Engineer: The target is 8-oxo-dGTP diphosphatase from Actinomycetes.

Target: MVPPPPAAATVVAGAVIENGCVLLAQRATPPELAGRWELPGGKIEPGETPQDALVRELREELGIDVTVGDPVGVDVPLPSGHVLRAYAVRRVAGTPYALDHDAVRWVGAGDLHEVDWVPADREWIADLVVLLSDGSA

Starting binder: SEDDEYVYLIVKIKAPDGKTYKYYRIFKKKDLKKFAKRLGLTLEELERLVRRRMYEKYRDYYFNGYYQ

Computed backbone of the complex, before any changes:
């Protein structure tokens, strides 16, 4: 007997913000998304809080240590049944290196609209513009 | 020279069409060593982690539907 798939699960994404820019990561997979840019992250594993999952994912994907702040924007339902949730993130150690992705890129508020986003993440563009603007004077 | 050494990480997936596909990433060995040190892992442990992450992403693509 094959158990049913689990109910919708949460995927966490991190907006790593420094110096008025956010760190974007270029997807390598799947073919439909390859070359597009996203907030990096991944699925929550059993026993993790969303914050724990995001800390682990960013260490594994980029080699950075972070602290997780407030949610960004609204939750985004995905066709898979997962729910995508973004958080503001501060890097506290490490230099981003694209281990899972093809590339990483720091992008300022004025350029966010021109990025070739993974479609789901476009939901957060306005929220990110506000966040990046609030951090500078 | 040793600074030019590369690591090839390969994952094989049997797709629903019955064919087996190979996917790989190529890294400079020195970059992986730095990354492994950052994570408190040996190079071998990091290579296993990367292959596991690659496998899970391609498995999801072929068998479980996609997410972000």
């Amino acid at each position: 007997m094959v158990p049913p798939p689990p109910a919708a699960a949460t995927v966490v994404a991190g907006a790593v913000i420094e110096n008025g820019c956010v760190l974007l990561a270029q997807r390598a997979t799947p073919p439909e998304l390859a070359g597009r840019w996203e907030l990096p992250g991944g699925k929550i594993e059993p026993g993790e809080t969303p914050q724990d999952a995001l800390v682990r994912e960013l260490r594994e994907e980029l080699g950075i240590d972070v602290t997780v702040g407030d949610p960004v924007g609204v939750d985004v339902p995905l066709p898979s049944g997962h729910v995508l949730r973004a958080y503001a993130v501060r890097r506290v150690a490490g230099t981003p290196y694209a281990l899972d992705h093809d590339a990483v890129r720091w992008v300022g508020a004025g350029d966010l609209h021109e990025v070739d986003w993974v479609p789901a993440d476009r939901e957060w563009i306005a929220d990110l513009v506000v966040l990046l603007s609030d951090g500078s004077a | 020279s040793e600074d030019d050494e590369y690591v090839y990480l390969i994952v094989k997936i049997k797709a629903p069409d019955g064919k087996t596909y190979k996917y790989y990433r190529i890294f400079k060995k020195k970059d992986l060593k730095k990354f492994a040190k950052r994570l408190g892992l040996t190079l071998e442990e990091l290579e296993r982690l990367v292959r596991r992450r690659m496998y899970e992403k391609y498995r999801d693509y072929y068998f479980n539907g996609y997410y972000q």

Analyst: All structures and outcomes here are computed predictions, not measurements.

Engineer: Binder Asp60 forms a salt bridge with target Lys43, and binder Tyr61 lies against target Pro30, Pro31 and Glu32. What is predicted for binding with D60Q+Y61F?

Analyst: Decline. Gln60 touches Lys43 without pairing charges, and Phe61 loses Pro31; either loss could matter. The starting binder remains the reference.

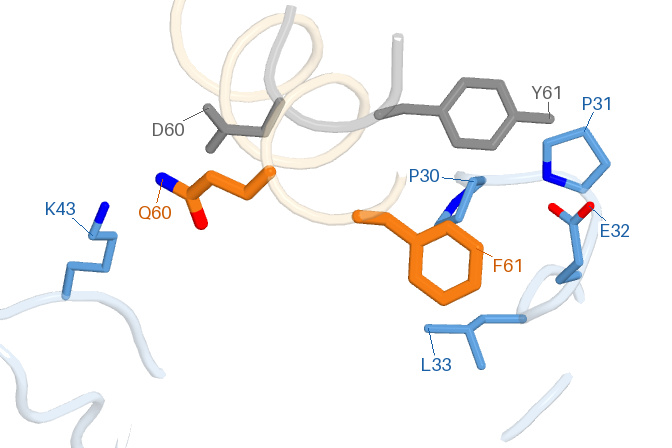
D60Q+Y61F near target Lys43 and Pro30 to Leu33, with old side chains gray, new ones orange and target residues blue. The close-ups each come from a single predicted structure, whose polar contacts are dashed; some don't hold up in repeat predictions, and the text doesn't count them.

Engineer: Binder Arg38 pairs with target Asp65 and hydrogen-bonds to Gly63's backbone; binder Val50 touches target Leu99. Does R38N+V50T reduce predicted binding?

Analyst: Yes, sharply. No reliable pose emerges. Plausibly, asparagine lacks arginine's reach and charge, while polar threonine suits leucine poorly.

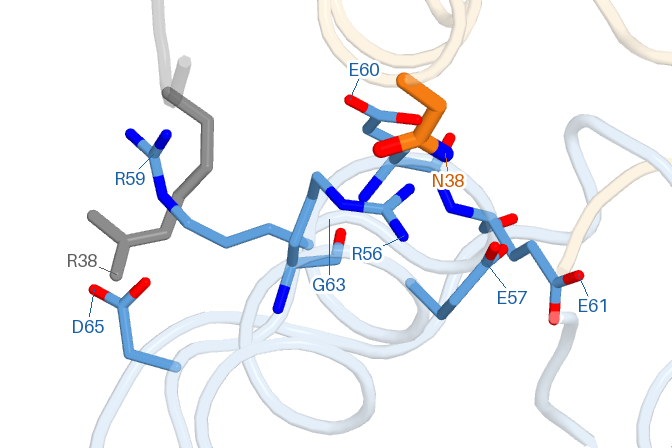
R38N, overlaid on the reference pose, near target Arg59, Gly63 and Asp65.

Engineer: Binder Arg25 hydrogen-bonds to the target backbone from Leu99 to His101; binder Asp31 touches target Tyr97. How does R25E+D31I fare?

Analyst: Far worse in the prediction, with no dependable placement. Glutamate cannot donate arginine's hydrogen bonds, which may contribute.

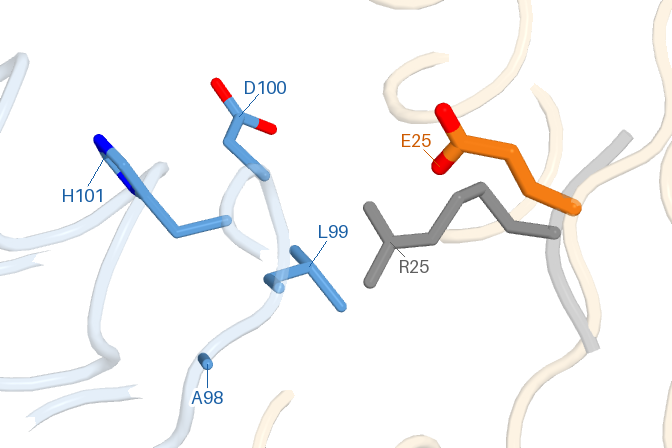
R25E, overlaid on the reference pose, beside target Ala98 to His101.

Engineer: R38G+Y61W replaces the arginine pairing with target Asp65 and the tyrosine on the target's prolines. What is the predicted consequence?

Analyst: A large decline. Gly38 only grazes target Arg59, and Trp61 misses Pro31. Glycine may also loosen the binder's first helix.

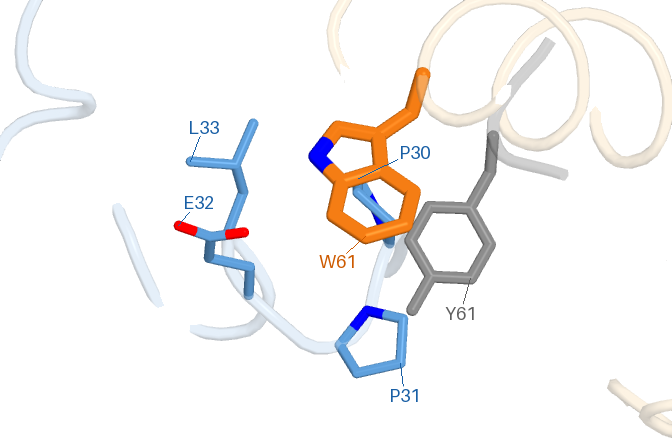
Y61W beside target Pro30 to Leu33.

Engineer: Binder Gln68, at the tail's end, hydrogen-bonds to target Glu38 and Asp121. Does D60R+Q68N, which also replaces the partner of target Lys43, reduce predicted binding?

Analyst: Yes, greatly. Arg60 probably repels Lys43, and the shorter Asn68 loses both hydrogen bonds.

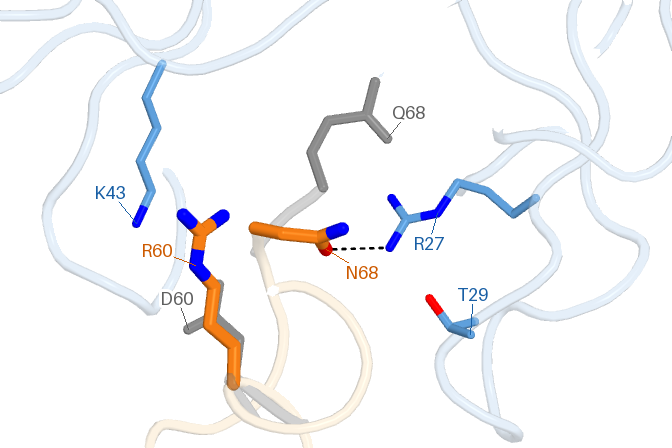
D60R+Q68N near target Arg27, Thr29 and Lys43, with the old binder overlaid on the new pose.

Engineer: Binder Leu39 rests on target Arg59, beside the Arg38 bridge to target Asp65. How does R38I+L39M compare?

Analyst: It is predicted to fare much worse. Met39 keeps Arg59, but Ile38 merely brushes target Gly63. Hydrophobic bulk seems a poor substitute for arginine's polar bonds.

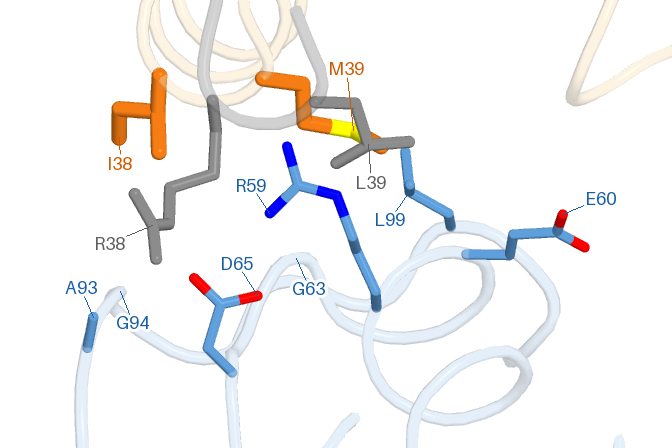
R38I+L39M near target Arg59, Gly63 and Asp65.

Engineer: Binder Arg52 pairs with target Glu60. What is predicted for R52E+Y61F, which also alters the ring on the target's prolines?

Analyst: Decline. Glu52 makes no lasting contact, perhaps repelled by Glu60, and Phe61 trades target Pro31 for Leu33.

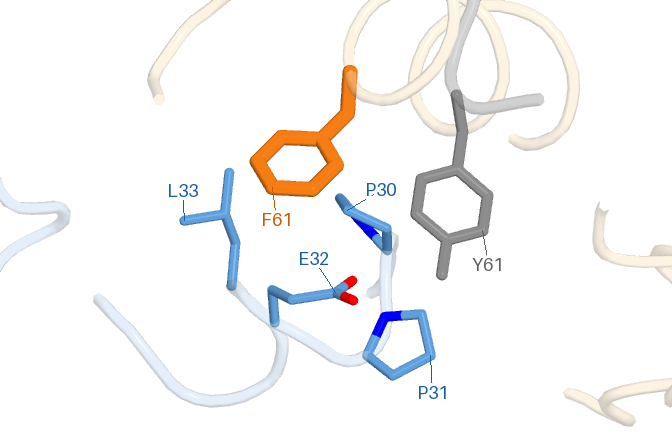
Y61F beside target Pro30 to Leu33.

Engineer: Binder Arg53 bridges to target Glu57, Glu60, Glu61 and Asp100, while binder Arg25 holds the target's backbone. Does R25H+R53E reduce predicted binding?

Analyst: Yes, severely, leaving no trustworthy pose. That acidic cluster probably repels Glu53, and His25 may be too short.

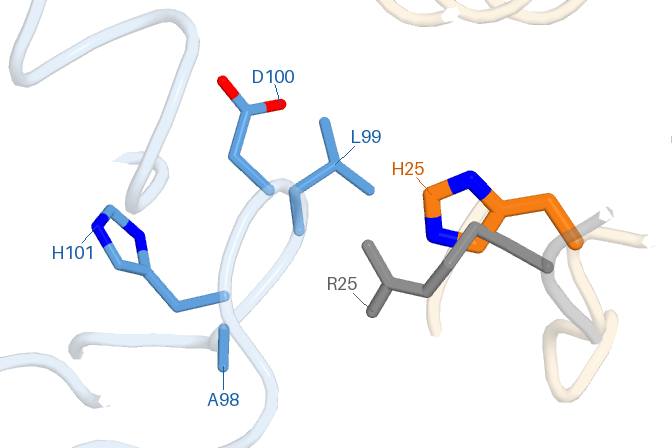
R25H, overlaid on the reference pose, beside target Ala98 to His101.

Engineer: Binder Tyr58 touches target Thr29. How does R53G+Y58F fare, again replacing the arginine among the acids?

Analyst: Far worse, by prediction, and its placement is uncertain. Glycine adds no repulsion, so losing the positive charge or helix stability may suffice, though Phe58 could contribute.

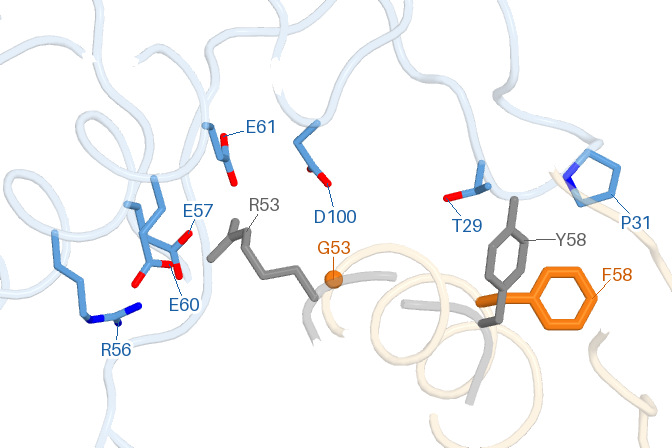
R53G+Y58F near target Thr29, Glu57, Glu60, Glu61 and Asp100.

Engineer: Binder Phe27 sits against target Tyr97 and Leu99; binder Gln68 bonds to target Glu38 and Asp121. Your prediction for F27Y+Q68K?

Analyst: Improvement. Lys68 forms salt bridges with both acids and hydrogen-bonds to the backbone of target Leu39, while Tyr27 bonds to that of Leu99. Both the added charge and the hydroxyl may help. This design becomes the reference.

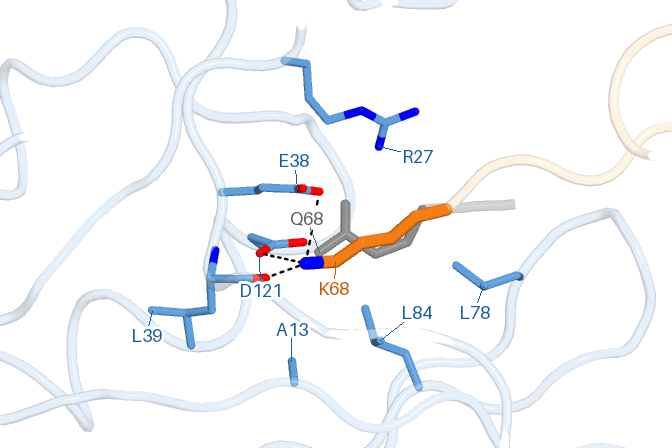
Q68K among target Glu38, Leu39, Leu84 and Asp121.

Engineer: R53Q+K68I neutralizes the binder residues facing those two acidic sites. Does it reduce predicted binding?

Analyst: Yes, heavily. Gln53 and Ile68 hardly reach the target, and the vanished salt bridges are the likely cause.

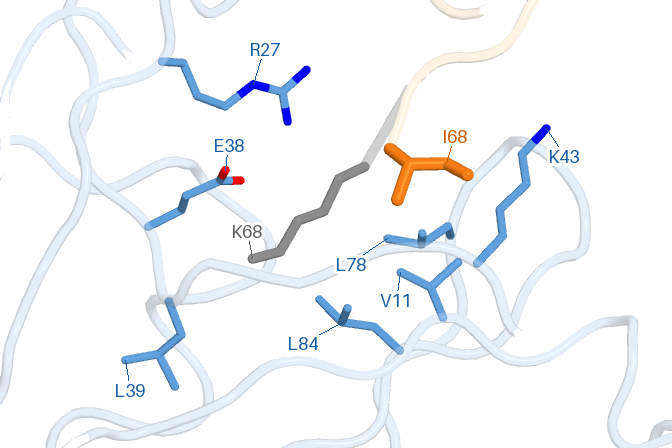
K68I near target Arg27, Glu38 and Leu84.

Engineer: Binder Asp31 touches target Tyr97, and binder Leu49 touches target Glu60. How does D31E+L49F compare with the reference?

Analyst: It is predicted to fare better and becomes the reference. Glu31 keeps Tyr97, while Phe49 reaches target Leu99 as well as Glu60, perhaps burying more hydrophobic surface. Binder Arg25 also gains a salt bridge to target Asp102. Neither edit can take sole credit.

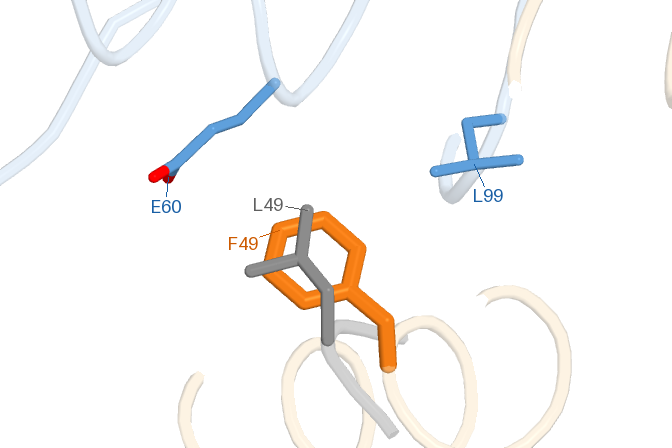
L49F beside target Glu60 and Leu99.

Engineer: Binder Arg25 now holds target Asp102 and the Leu99 and His101 backbone; binder Tyr58 lies on target Pro30 and Pro31. What is predicted for R25K+Y58L?

Analyst: A steep decline. Lys25 still bonds to backbone but loses Asp102, and Leu58 shifts to target Thr29 and Pro30. Either change might be responsible.

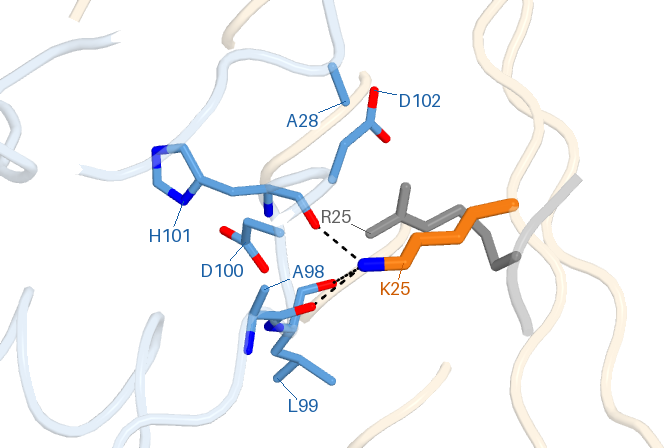
R25K beside target Ala98 to Asp102.

Engineer: Binder Val50 touches target Leu99; binder Tyr66 touches target Val11, Lys43 and His82. Does V50A+Y66I reduce predicted binding?

Analyst: No, it holds about level. Both smaller side chains keep those partners, suggesting nonpolar contact is enough. The reference stays.

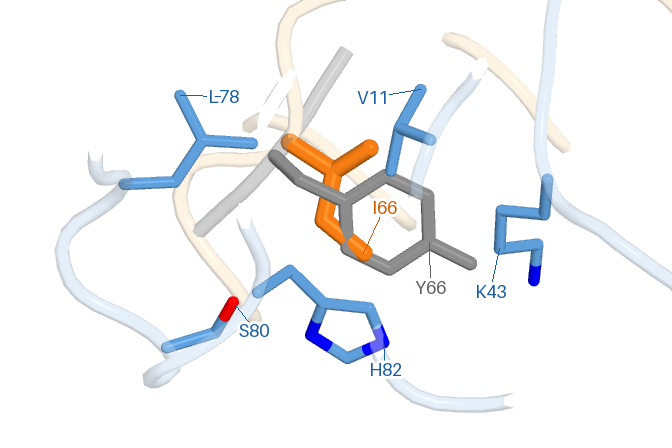
Y66I among target Val11, Lys43 and His82.

Engineer: Binder Glu5 has no stable target contact. How does E5K+R25K fare, again changing the partner of target Asp102?

Analyst: About equally in the prediction, so it is not adopted. Lys5 stays unengaged, and Lys25 keeps Asp102 and the His101 backbone. Lysine can apparently serve here, which casts suspicion on Y58L earlier.

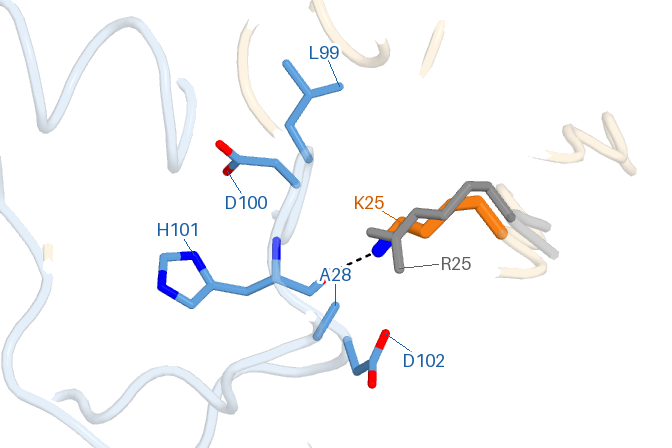
R25K beside target Leu99 to Asp102.

Engineer: Binder Tyr67 rests on target Leu33 and Val118, and binder Tyr58 on the target's prolines. What is the predicted consequence of Y58L+Y67P?

Analyst: A large decline. Leu58 touches only target Thr29, and Pro67 just skims target Ser80. Losing either ring's packing could explain it.

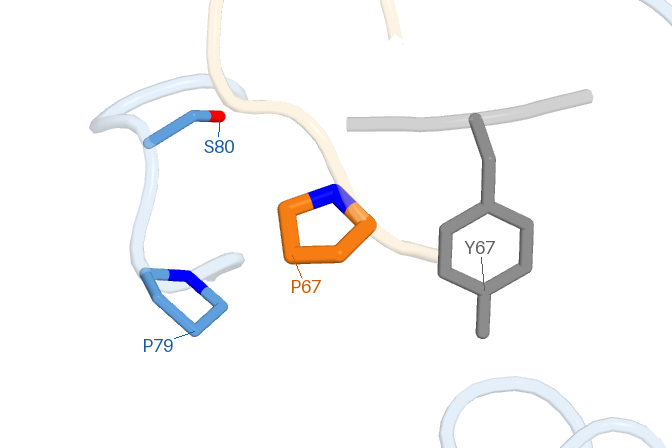
Y67P near target Pro79 and Ser80, with the old binder overlaid on the new pose.

Engineer: Binder Asn64 makes a backbone hydrogen bond with target Ser80. Does N64I+Y67P, again removing the ring on target Leu33 and Val118, reduce predicted binding?

Analyst: No, it roughly holds, and the reference stays. Pro67 makes little contact, but Ile64 keeps the bond and nestles against target Lys43, Ser80 and His82. Either that compensates, or Y58L caused most of the previous decline.

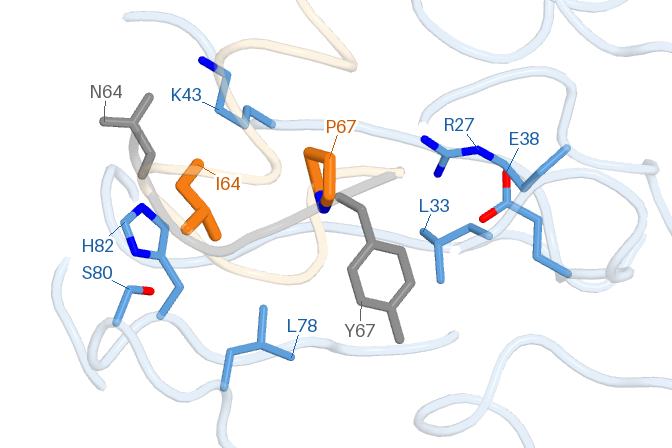
N64I+Y67P near target Arg27, Lys43, Ser80 and His82.

Engineer: Which design is best overall?

Analyst: The one carrying F27Y+D31E+L49F+Q68K, predicted to be far better than the start, with a confidently modelled interface.

Final binder: SEDDEYVYLIVKIKAPDGKTYKYYRIYKKKELKKFAKRLGLTLEELERFVRRRMYEKYRDYYFNGYYK

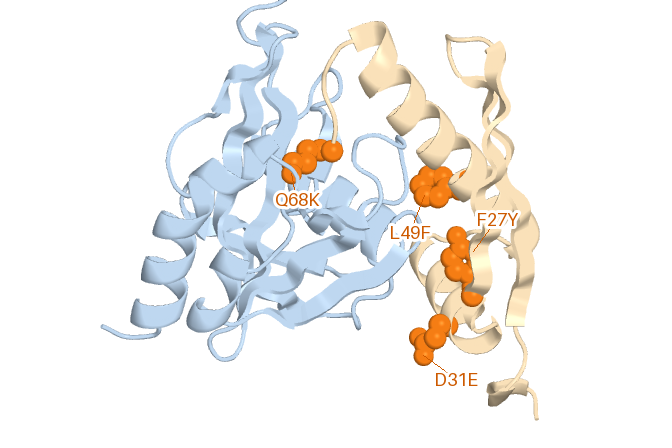
The final complex, with the target pale blue, the binder pale orange and the F27Y+D31E+L49F+Q68K side chains as orange spheres.

Engineer: What does this target want from a binder?

Analyst: The predictions favor positive side chains facing its acids: binder Arg53 at target Glu57, Glu60, Glu61 and Asp100; binder Arg38 at target Asp65; binder Lys68 at target Glu38 and Asp121; and arginine, or possibly lysine, at binder position 25 for target Asp102 and the nearby backbone. Target Lys43 conversely seems to suit binder Asp60.

They also favor aromatic packing, with binder Tyr27, Phe35 and Phe49 around target Leu99, and binder Tyr58 and Tyr61 on the target's Pro30 loop. Binder positions 50 and 66 appear to tolerate smaller nonpolar residues.

Because the edits come in pairs, individual roles remain inferences. Still, the predictions argue against neutralizing or reversing those charges, placing glycine at helix positions 38 or 53, or replacing the binder's tyrosines at 58 and 61.